Side-chain changes in a minibinder against a Rhizorhabdus DUF952 protein

The site on this DUF952 domain-containing protein from Rhizorhabdus posed a problem of mixed chemistry. Much of it was loop, where charged side chains lay among hydrophobic groups and exposed backbone, so a binder had to cover nonpolar surface without leaving polar atoms unpaired. All structures and binding outcomes were computed predictions, with no laboratory measurement.

Target sequence: MQDFIFKILRTDEWRALQSAGRFAGSADDLRDGYMHFSALPQVRETVRKYFAGEQRVVLAAVPGDALAAGLRWEASRGDQLFPHLYGRPLLLSDIAASTEADPAAVVAMTDADLAALFPRQPTGADRPL

Starting binder sequence: MEEELKKLFEKSESIDTVEELAEVVEKIFKGKGIPLSEEHLEKLRNDADFKNAVEGIKAIKNSEDPEKRKHKKENLKLALETVLILVLPIVQ

Modelled complex:
Amino acid sequence: MQDFIFKILRTDEWRALQSAGRFAGSADDLRDGYMHFSALPQVRETVRKYFAGEQRVVLAAVPGDALAAGLRWEASRGDQLFPHLYGRPLLLSDIAASTEADPAAVVAMTDADLAALFPRQPTGADRPL
Amino acid sequence: MEEELKKLFEKSESIDTVEELAEVVEKIFKGKGIPLSEEHLEKLRNDADFKNAVEGIKAIKNSEDPEKRKHKKENLKLALETVLILVLPIVQ
Repeated sequence: MQDFIFKILRTDEWRALQSAGRFAGSADDLRDGYMHFSALPQVRETVRKYFAGEQRVVLAAVPGDALAAGLRWEASRGDQLFPHLYGRPLLLSDIAASTEADPAAVVAMTDADLAALFPRQPTGADRPL
Repeated sequence: MEEELKKLFEKSESIDTVEELAEVVEKIFKGKGIPLSEEHLEKLRNDADFKNAVEGIKAIKNSEDPEKRKHKKENLKLALETVLILVLPIVQ
């Protein structure tokens, strides 16, 4: 079973990613020099803090090992580590699942509610044929 | 595409707006014998990757930390490469 990390995208960014097959980062990502990702427990606060003004967001779930070579877990605030992607784009093929939601709805969820939107990928033995 | 990326990155320090980025892209491809229509340029100016690339360019101009600036330049090259990918359907 793979743990997901999440890229939170504006809807116009999601459309551009689908069209180009890749995404090099938001304005904030480019300003900071790496792409910001969130672990599951960090998604709600990130949406609340940085995306409250959007009508809709897309939560794109990426298996953490898909980005391993470029991914750094860095402390940016307090004692939490955040996944930051350096030196490569996010590819459409990296994304295992996505969902579109209102920021307020995301903030109102529990972590269990969020996890339920992105069921873990089962092993081959568990996967129905 | 590598030559076009190099030219675009080199000219990026003179760019402050999506209009200026579009002009540079237009000039690069015109020099290669590939004129971009106004319809194509308008589509580029409205694209999220195009707009974000302009913000990345501006962020580098305002950065004083050499290590952060290095990472910003690496990401900007990826963003400009993505911009050039938007032009590929026009070439073929």

The 92-residue binder faced the site with two helices. Its fourth helix ran past target D12, E13, G25 to A27 and R31, while its fifth met target R22, L30 to G33 and Y86 to P89.

In trial 1, the E81D mutant looked like a large step backward in predicted binding. Binder E81, on the fifth helix, had formed a salt bridge with target R22, and the variant could not be placed reliably. Aspartate keeps the charge but is one carbon shorter, so its geometry may have suited this spot poorly.

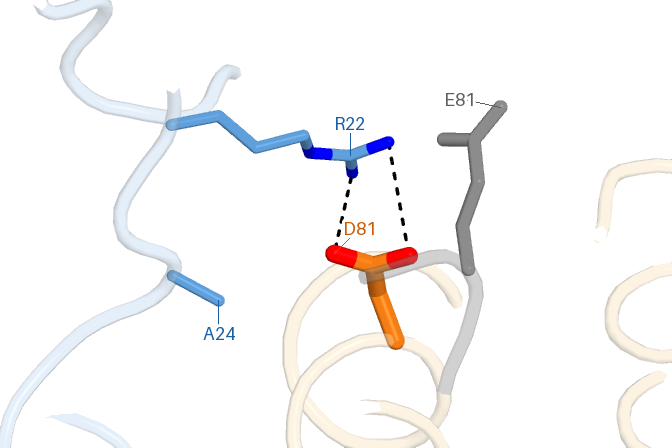
E81D beside target R22 and A24, with the old side chain gray, the new one orange and target residues blue. Only one of the repeated predictions is pictured each time, with dashes for its possible hydrogen bonds; the text counts only contacts that most of the models share.

Trial 2 combined A48S, E55D and E81M, and binding was expected to fall steeply relative to the starting design. Binder A48 had rested against target D12 and E13, and binder E55 against target A27. Methionine removed the charge facing target R22, but with no dependable model of the complex, the loss could not be assigned to one change.

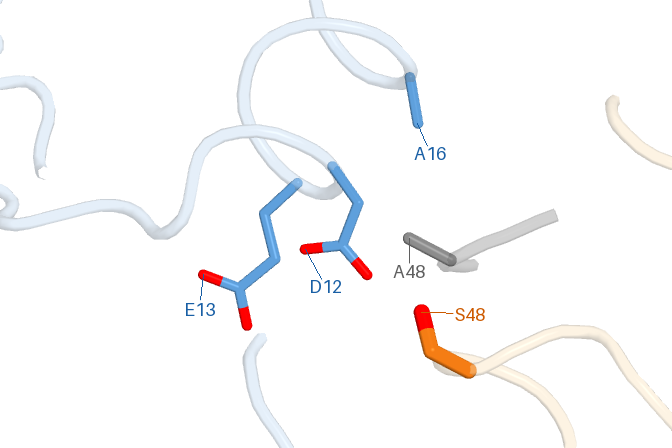
A48S with target D12, E13 and A16.

With A48P, N75Y and A79S in trial 3, the binder was predicted to grip about as tightly as before. Binder Y75, on the fifth helix, traded asparagine's hydrogen bond to the target G33 backbone for bonds to the backbone of target L85 and R88, and its ring touched Y34 and M35. Binder P48 added contact with target A16. However, binder S79 only grazed target L30, and binder N52 lost its bond to target E13, so gains and losses may have cancelled.

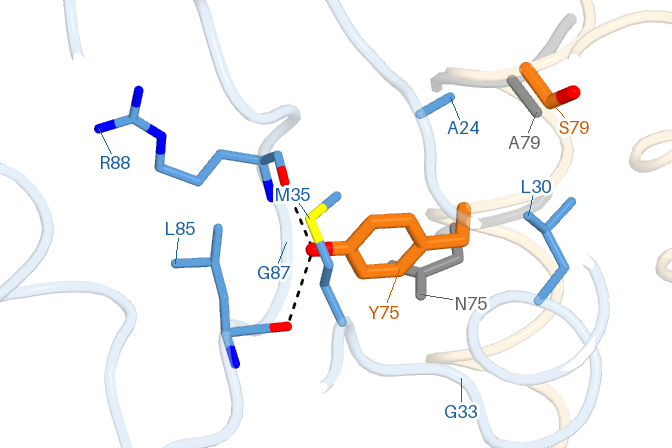
N75Y and A79S among target A24, L30, G33, M35, L85, G87 and R88.

In trial 4, E81R looked like a major setback for modelled binding. No reliable arrangement emerged, but the change replaced the salt-bridge partner of target R22 with another positive charge, making repulsion a reasonable inference.

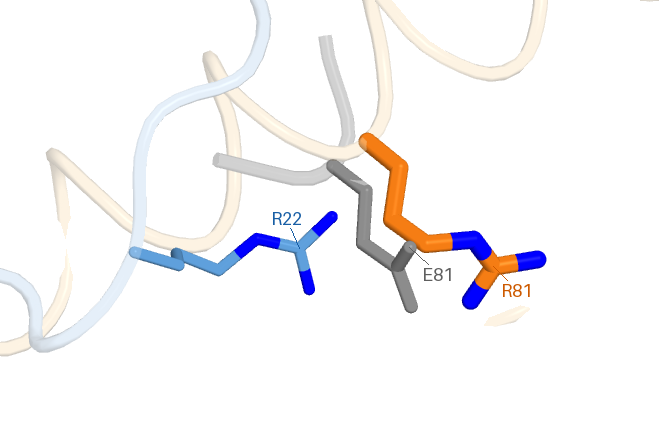
E81R near target R22, with the variant laid onto the earlier design's pose.

When A59M, L76I and E81L were introduced in trial 5, expected binding dropped sharply. Binder A59 had lain against target R31, and binder L76 had brushed target L30. Crowding by methionine or an uncharged leucine beside target R22 might have contributed, but the complex was too uncertain to say.

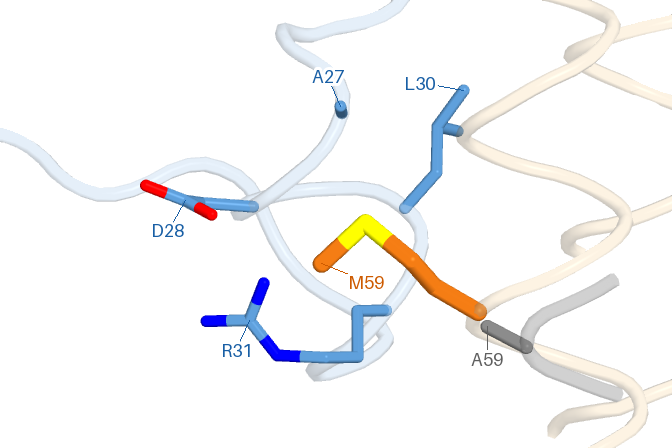
A59M near target A27, D28, L30 and R31, with the variant laid onto the earlier design's pose.

The E55D form in trial 6 was predicted to hold the target far less tightly. The shortened fourth-helix side chain left target A27 and made only faint contact with R31. Binder K72 also lost contact with target D32, and binder L78 lost its backbone hydrogen bond to target R22, suggesting a wider shift of the interface in this background.

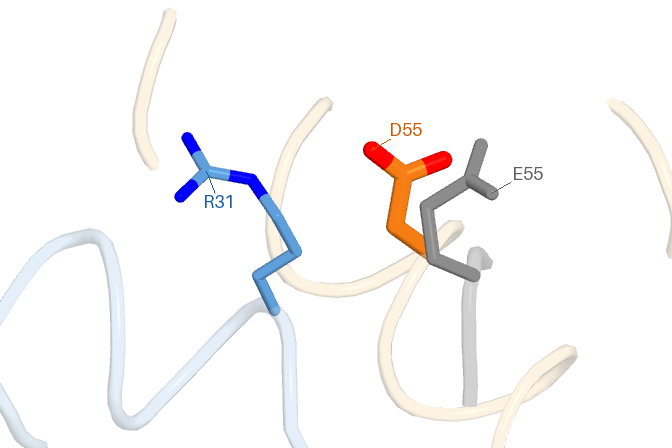
E55D and target R31, with the old binder laid onto the new pose.

In trial 7, P89V looked like an improvement in predicted binding and became the best design so far. Binder P89, late in the fifth helix, had made no lasting target contact. Valine lightly touched target S19, and binder T82 gained contact with target R22. Proline lacks the amide hydrogen used in helical bonding, so its removal may have let this stretch settle against the target.

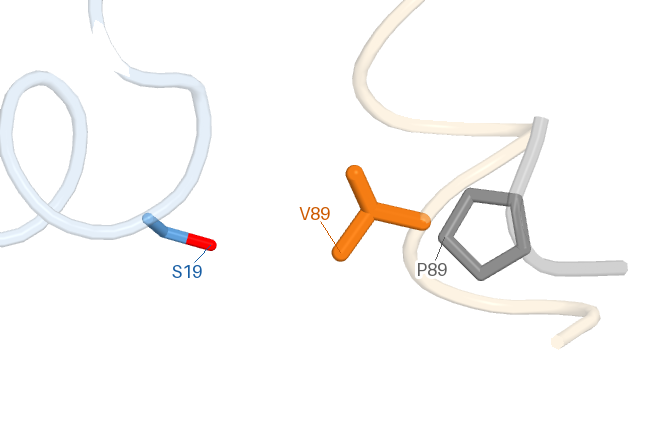
P89V beside target S19.

Trial 8 added D49F, K72Y and L78T, and binding was expected to fall far below that of the best design so far. Binder K72 had hydrogen-bonded to the target R31 backbone, and binder L78 had covered target G87 to P89. Phenylalanine added bulk where binder D49 had skimmed target A16, A20, R22 and F23. The variant had no trustworthy placement, and any of the three could have been responsible.

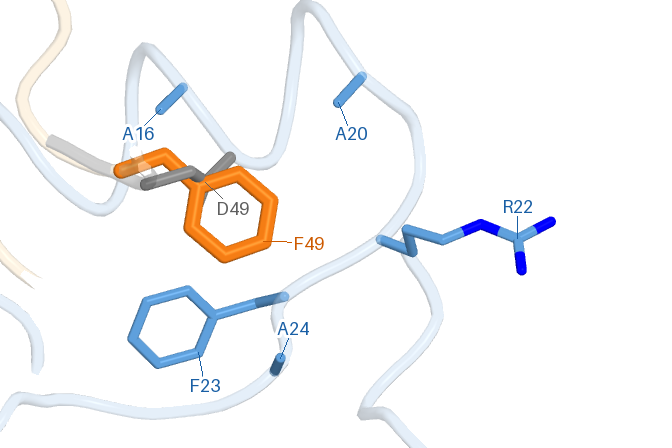
D49F with target A16, A20, R22, F23 and A24.

The H71R variant of trial 9 was predicted to hold on about equally well. Arginine at this fifth-helix position kept histidine's contacts with target G33 and Y86 and donated a hydrogen bond to the target D32 backbone. That bond alone brought no evident benefit, and the change was not kept.

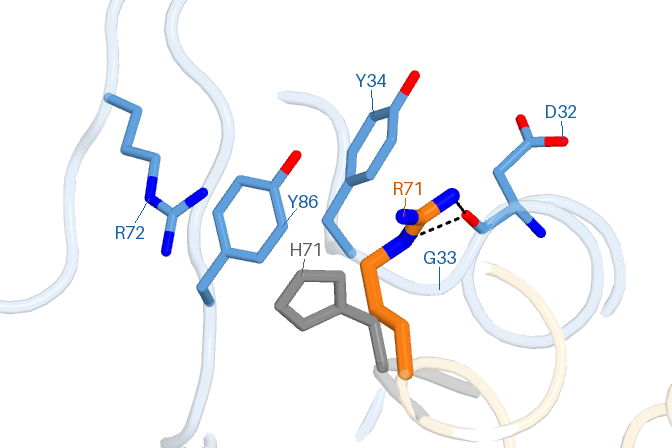
H71R with target D32, G33, Y34, R72 and Y86.

In trial 10, S37T looked like a wash for computed binding and was set aside. Neither serine nor threonine in this binder loop made sustained contact, so the extra methyl group probably had nothing to engage.

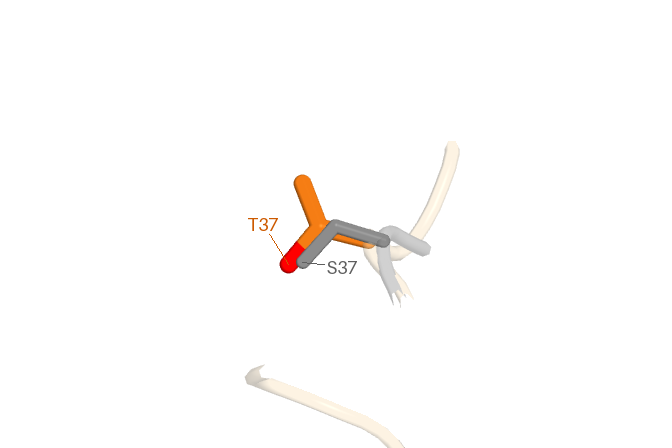
S37T, with no target residue close enough to be drawn.

With I85M in trial 11, binding was expected to decrease. Methionine still lay against target R22, as binder I85 had from the fifth helix, but binder E81 lost its close packing with that arginine. The branched, less flexible isoleucine may have supported this cluster better.

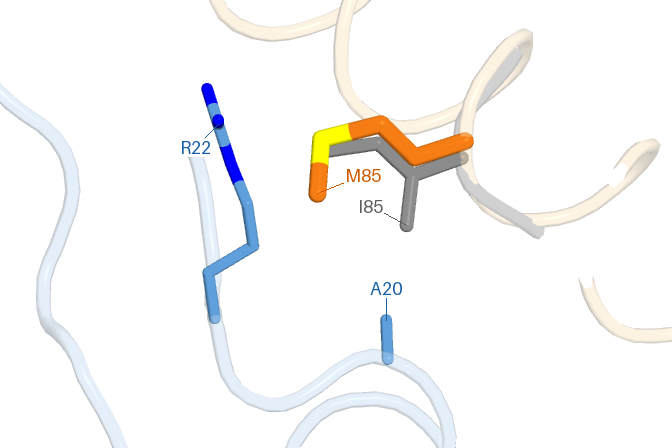
I85M beside target A20 and R22.

The I85E form in trial 12 was predicted to grip much more weakly. Although an acid might seem a natural partner for target R22, glutamate kept no persistent target contact. Together with the methionine result, this suggested that the position called for a compact hydrophobic group.

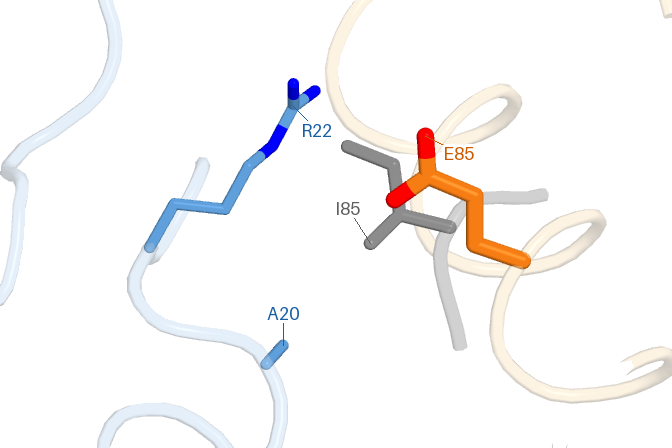
I85E beside target A20 and R22.

In trial 13, A59D appeared to make little difference to modelled binding. Aspartate on the fourth helix rested against target R31 as alanine had, without forming a salt bridge. Binder K68 gained contact with target D32, but the change was not retained.

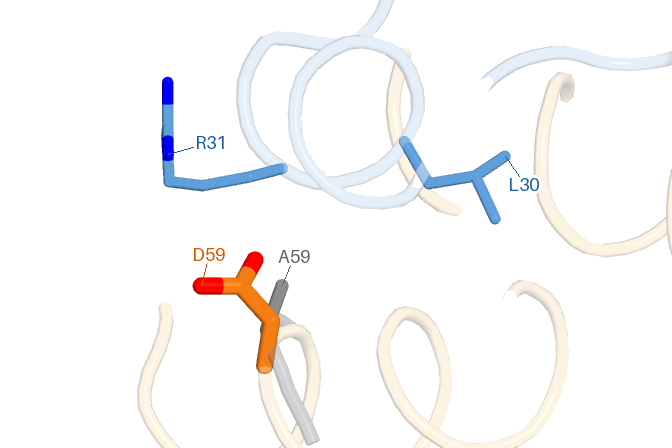
A59D with target L30 and R31.

Once D49A was introduced in trial 14, binding was expected to increase, and this became the best design so far, carrying P89V with it. Of the light contacts that binder D49 had made from the fourth helix, alanine kept only target A16, while binder I85 gained contact with target A20. Removing a carboxylate from beside largely nonpolar residues may have eased the approach by sparing the cost of stripping away its water.

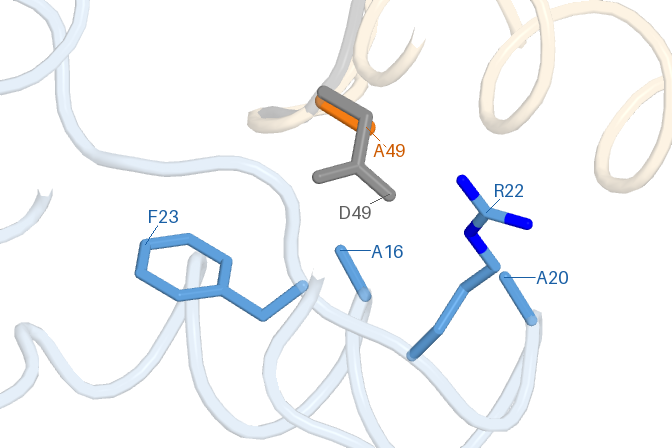
D49A with target A16, A20, R22 and F23.

Trial 15 combined I60V, H71R and N75Q, which gave a tighter predicted grip, and all three were carried forward. Binder Q75 bonded to the backbone of target A24 instead of G33 and extended its contacts to L30 and Y34. Binder R71 again bonded to the target D32 backbone, position 60 stayed off the interface, and binder L78 lost contact with target P89. Since H71R alone had been neutral, glutamine's longer reach was a plausible contributor, though it was never isolated.

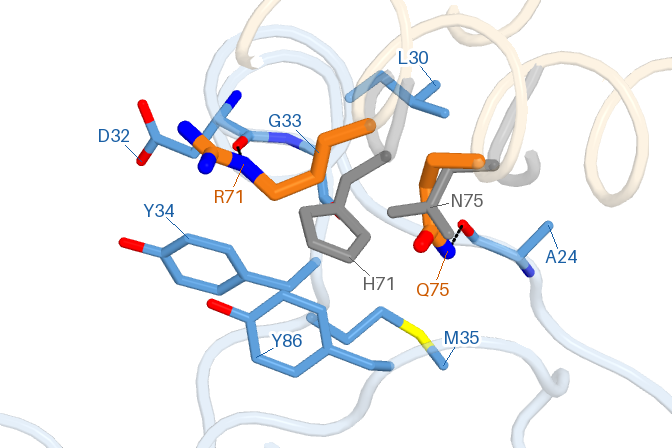
N75Q and H71R among target A24, L30, D32, G33, Y34, M35 and Y86.

In trial 16, L76V, L78I and E81A together looked neutral for predicted binding and were not kept. Binder A81 gave up the salt bridge and only grazed target R22. Binder I78 lacked the backbone bond to R22 but added contacts with target A24 and P89, while binder V76 still brushed target L30, and binder Q75 lost target Y34. The salt bridge was thus dispensable in this setting, perhaps offset by the added nonpolar contact.

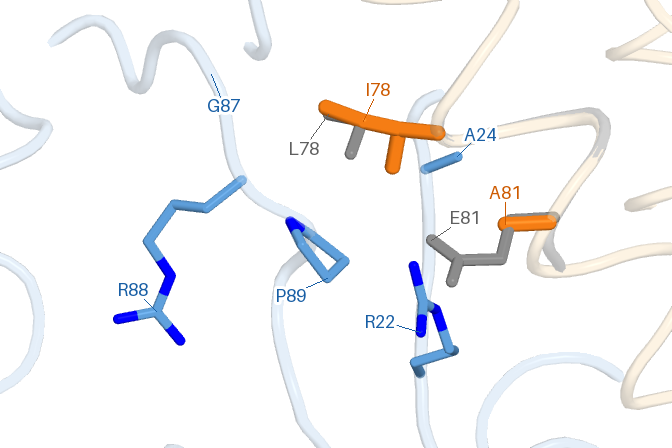
L78I and E81A with target R22, A24, G87, R88 and P89.

With E55D, Q75R and L86E in trial 17, binding was expected to stay level with the best design so far, which remained in place. Binder R75 hydrogen-bonded to the backbone of target A24, L85 and R88, and binder E86 to target S19, while binder L78 lost contact with target G87. Binder D55 kept contact with target A27 this time, so its earlier penalty apparently depended on the surrounding sequence.

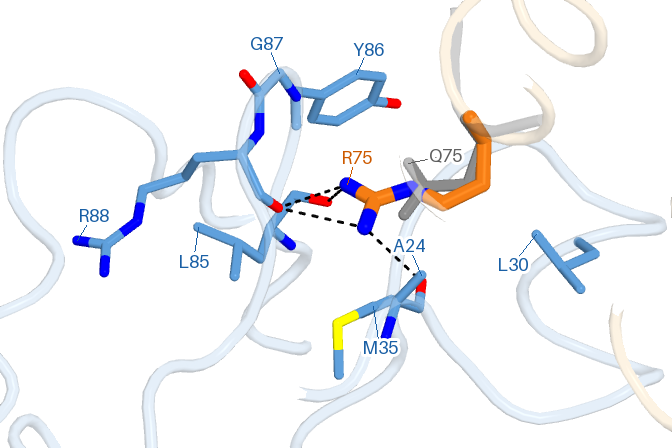
Q75R among target A24, L30, M35, L85, Y86, G87 and R88.

The V89T form in trial 18 was predicted to bind about as tightly and was not adopted. Threonine resembles valine in shape and skimmed target S19 in the same way. Its tolerance fitted the idea that removing proline mattered more than the polarity of the replacement.

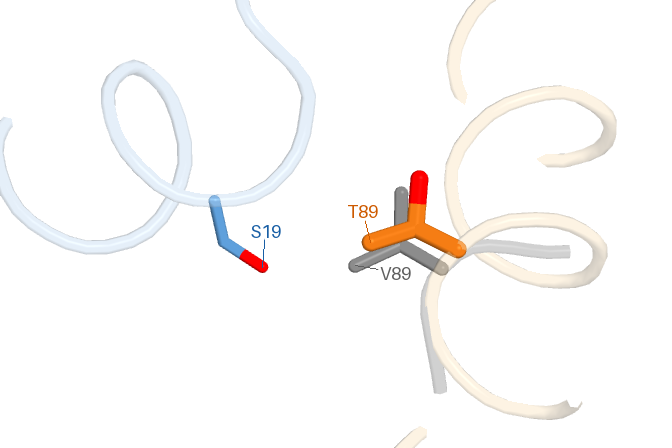
V89T beside target S19.

The best design overall came from trial 15 and carried D49A, I60V, H71R, N75Q and P89V. Its predicted binding was far better than that of the starting design, and its interface was modelled with confidence.

Final binder sequence: MEEELKKLFEKSESIDTVEELAEVVEKIFKGKGIPLSEEHLEKLRNDAAFKNAVEGIKAVKNSEDPEKRKRKKEQLKLALETVLILVLVIVQ

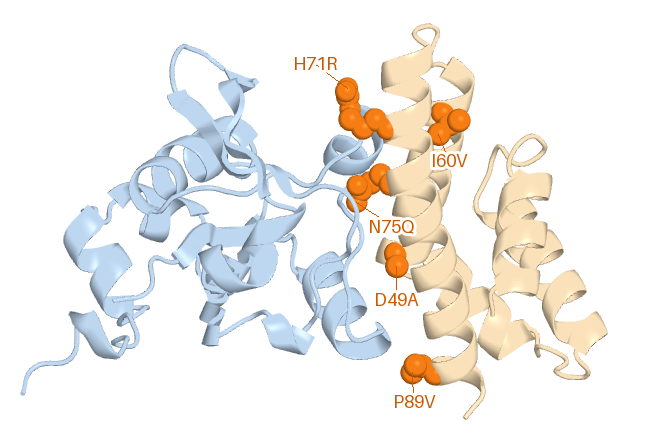
The whole final complex, with the target pale blue, the binder pale orange and side chains that differ from the start as orange spheres.

For this target, the predictions favored surrounding R22 with an acid at binder position 81, a hydrogen-bonding threonine at 82, a branched hydrophobic residue at 85 and the backbone of L78, whose nonpolar side chain covered target G87 and R88. They also favored hydrogen-bond donors at binder positions 52, 71, 72 and 75, facing the backbone of target G25, D32, R31 and A24, respectively, although further bonds did not reliably help. Alanine suited binder position 49 and sufficed at 48, 59 and 79, while glutamate was the safer choice at 55, against target A27. The predictions argued against aspartate at binder position 49, proline at 89, methionine or glutamate at 85, and aspartate or arginine at 81, where alanine was tolerated in one combination.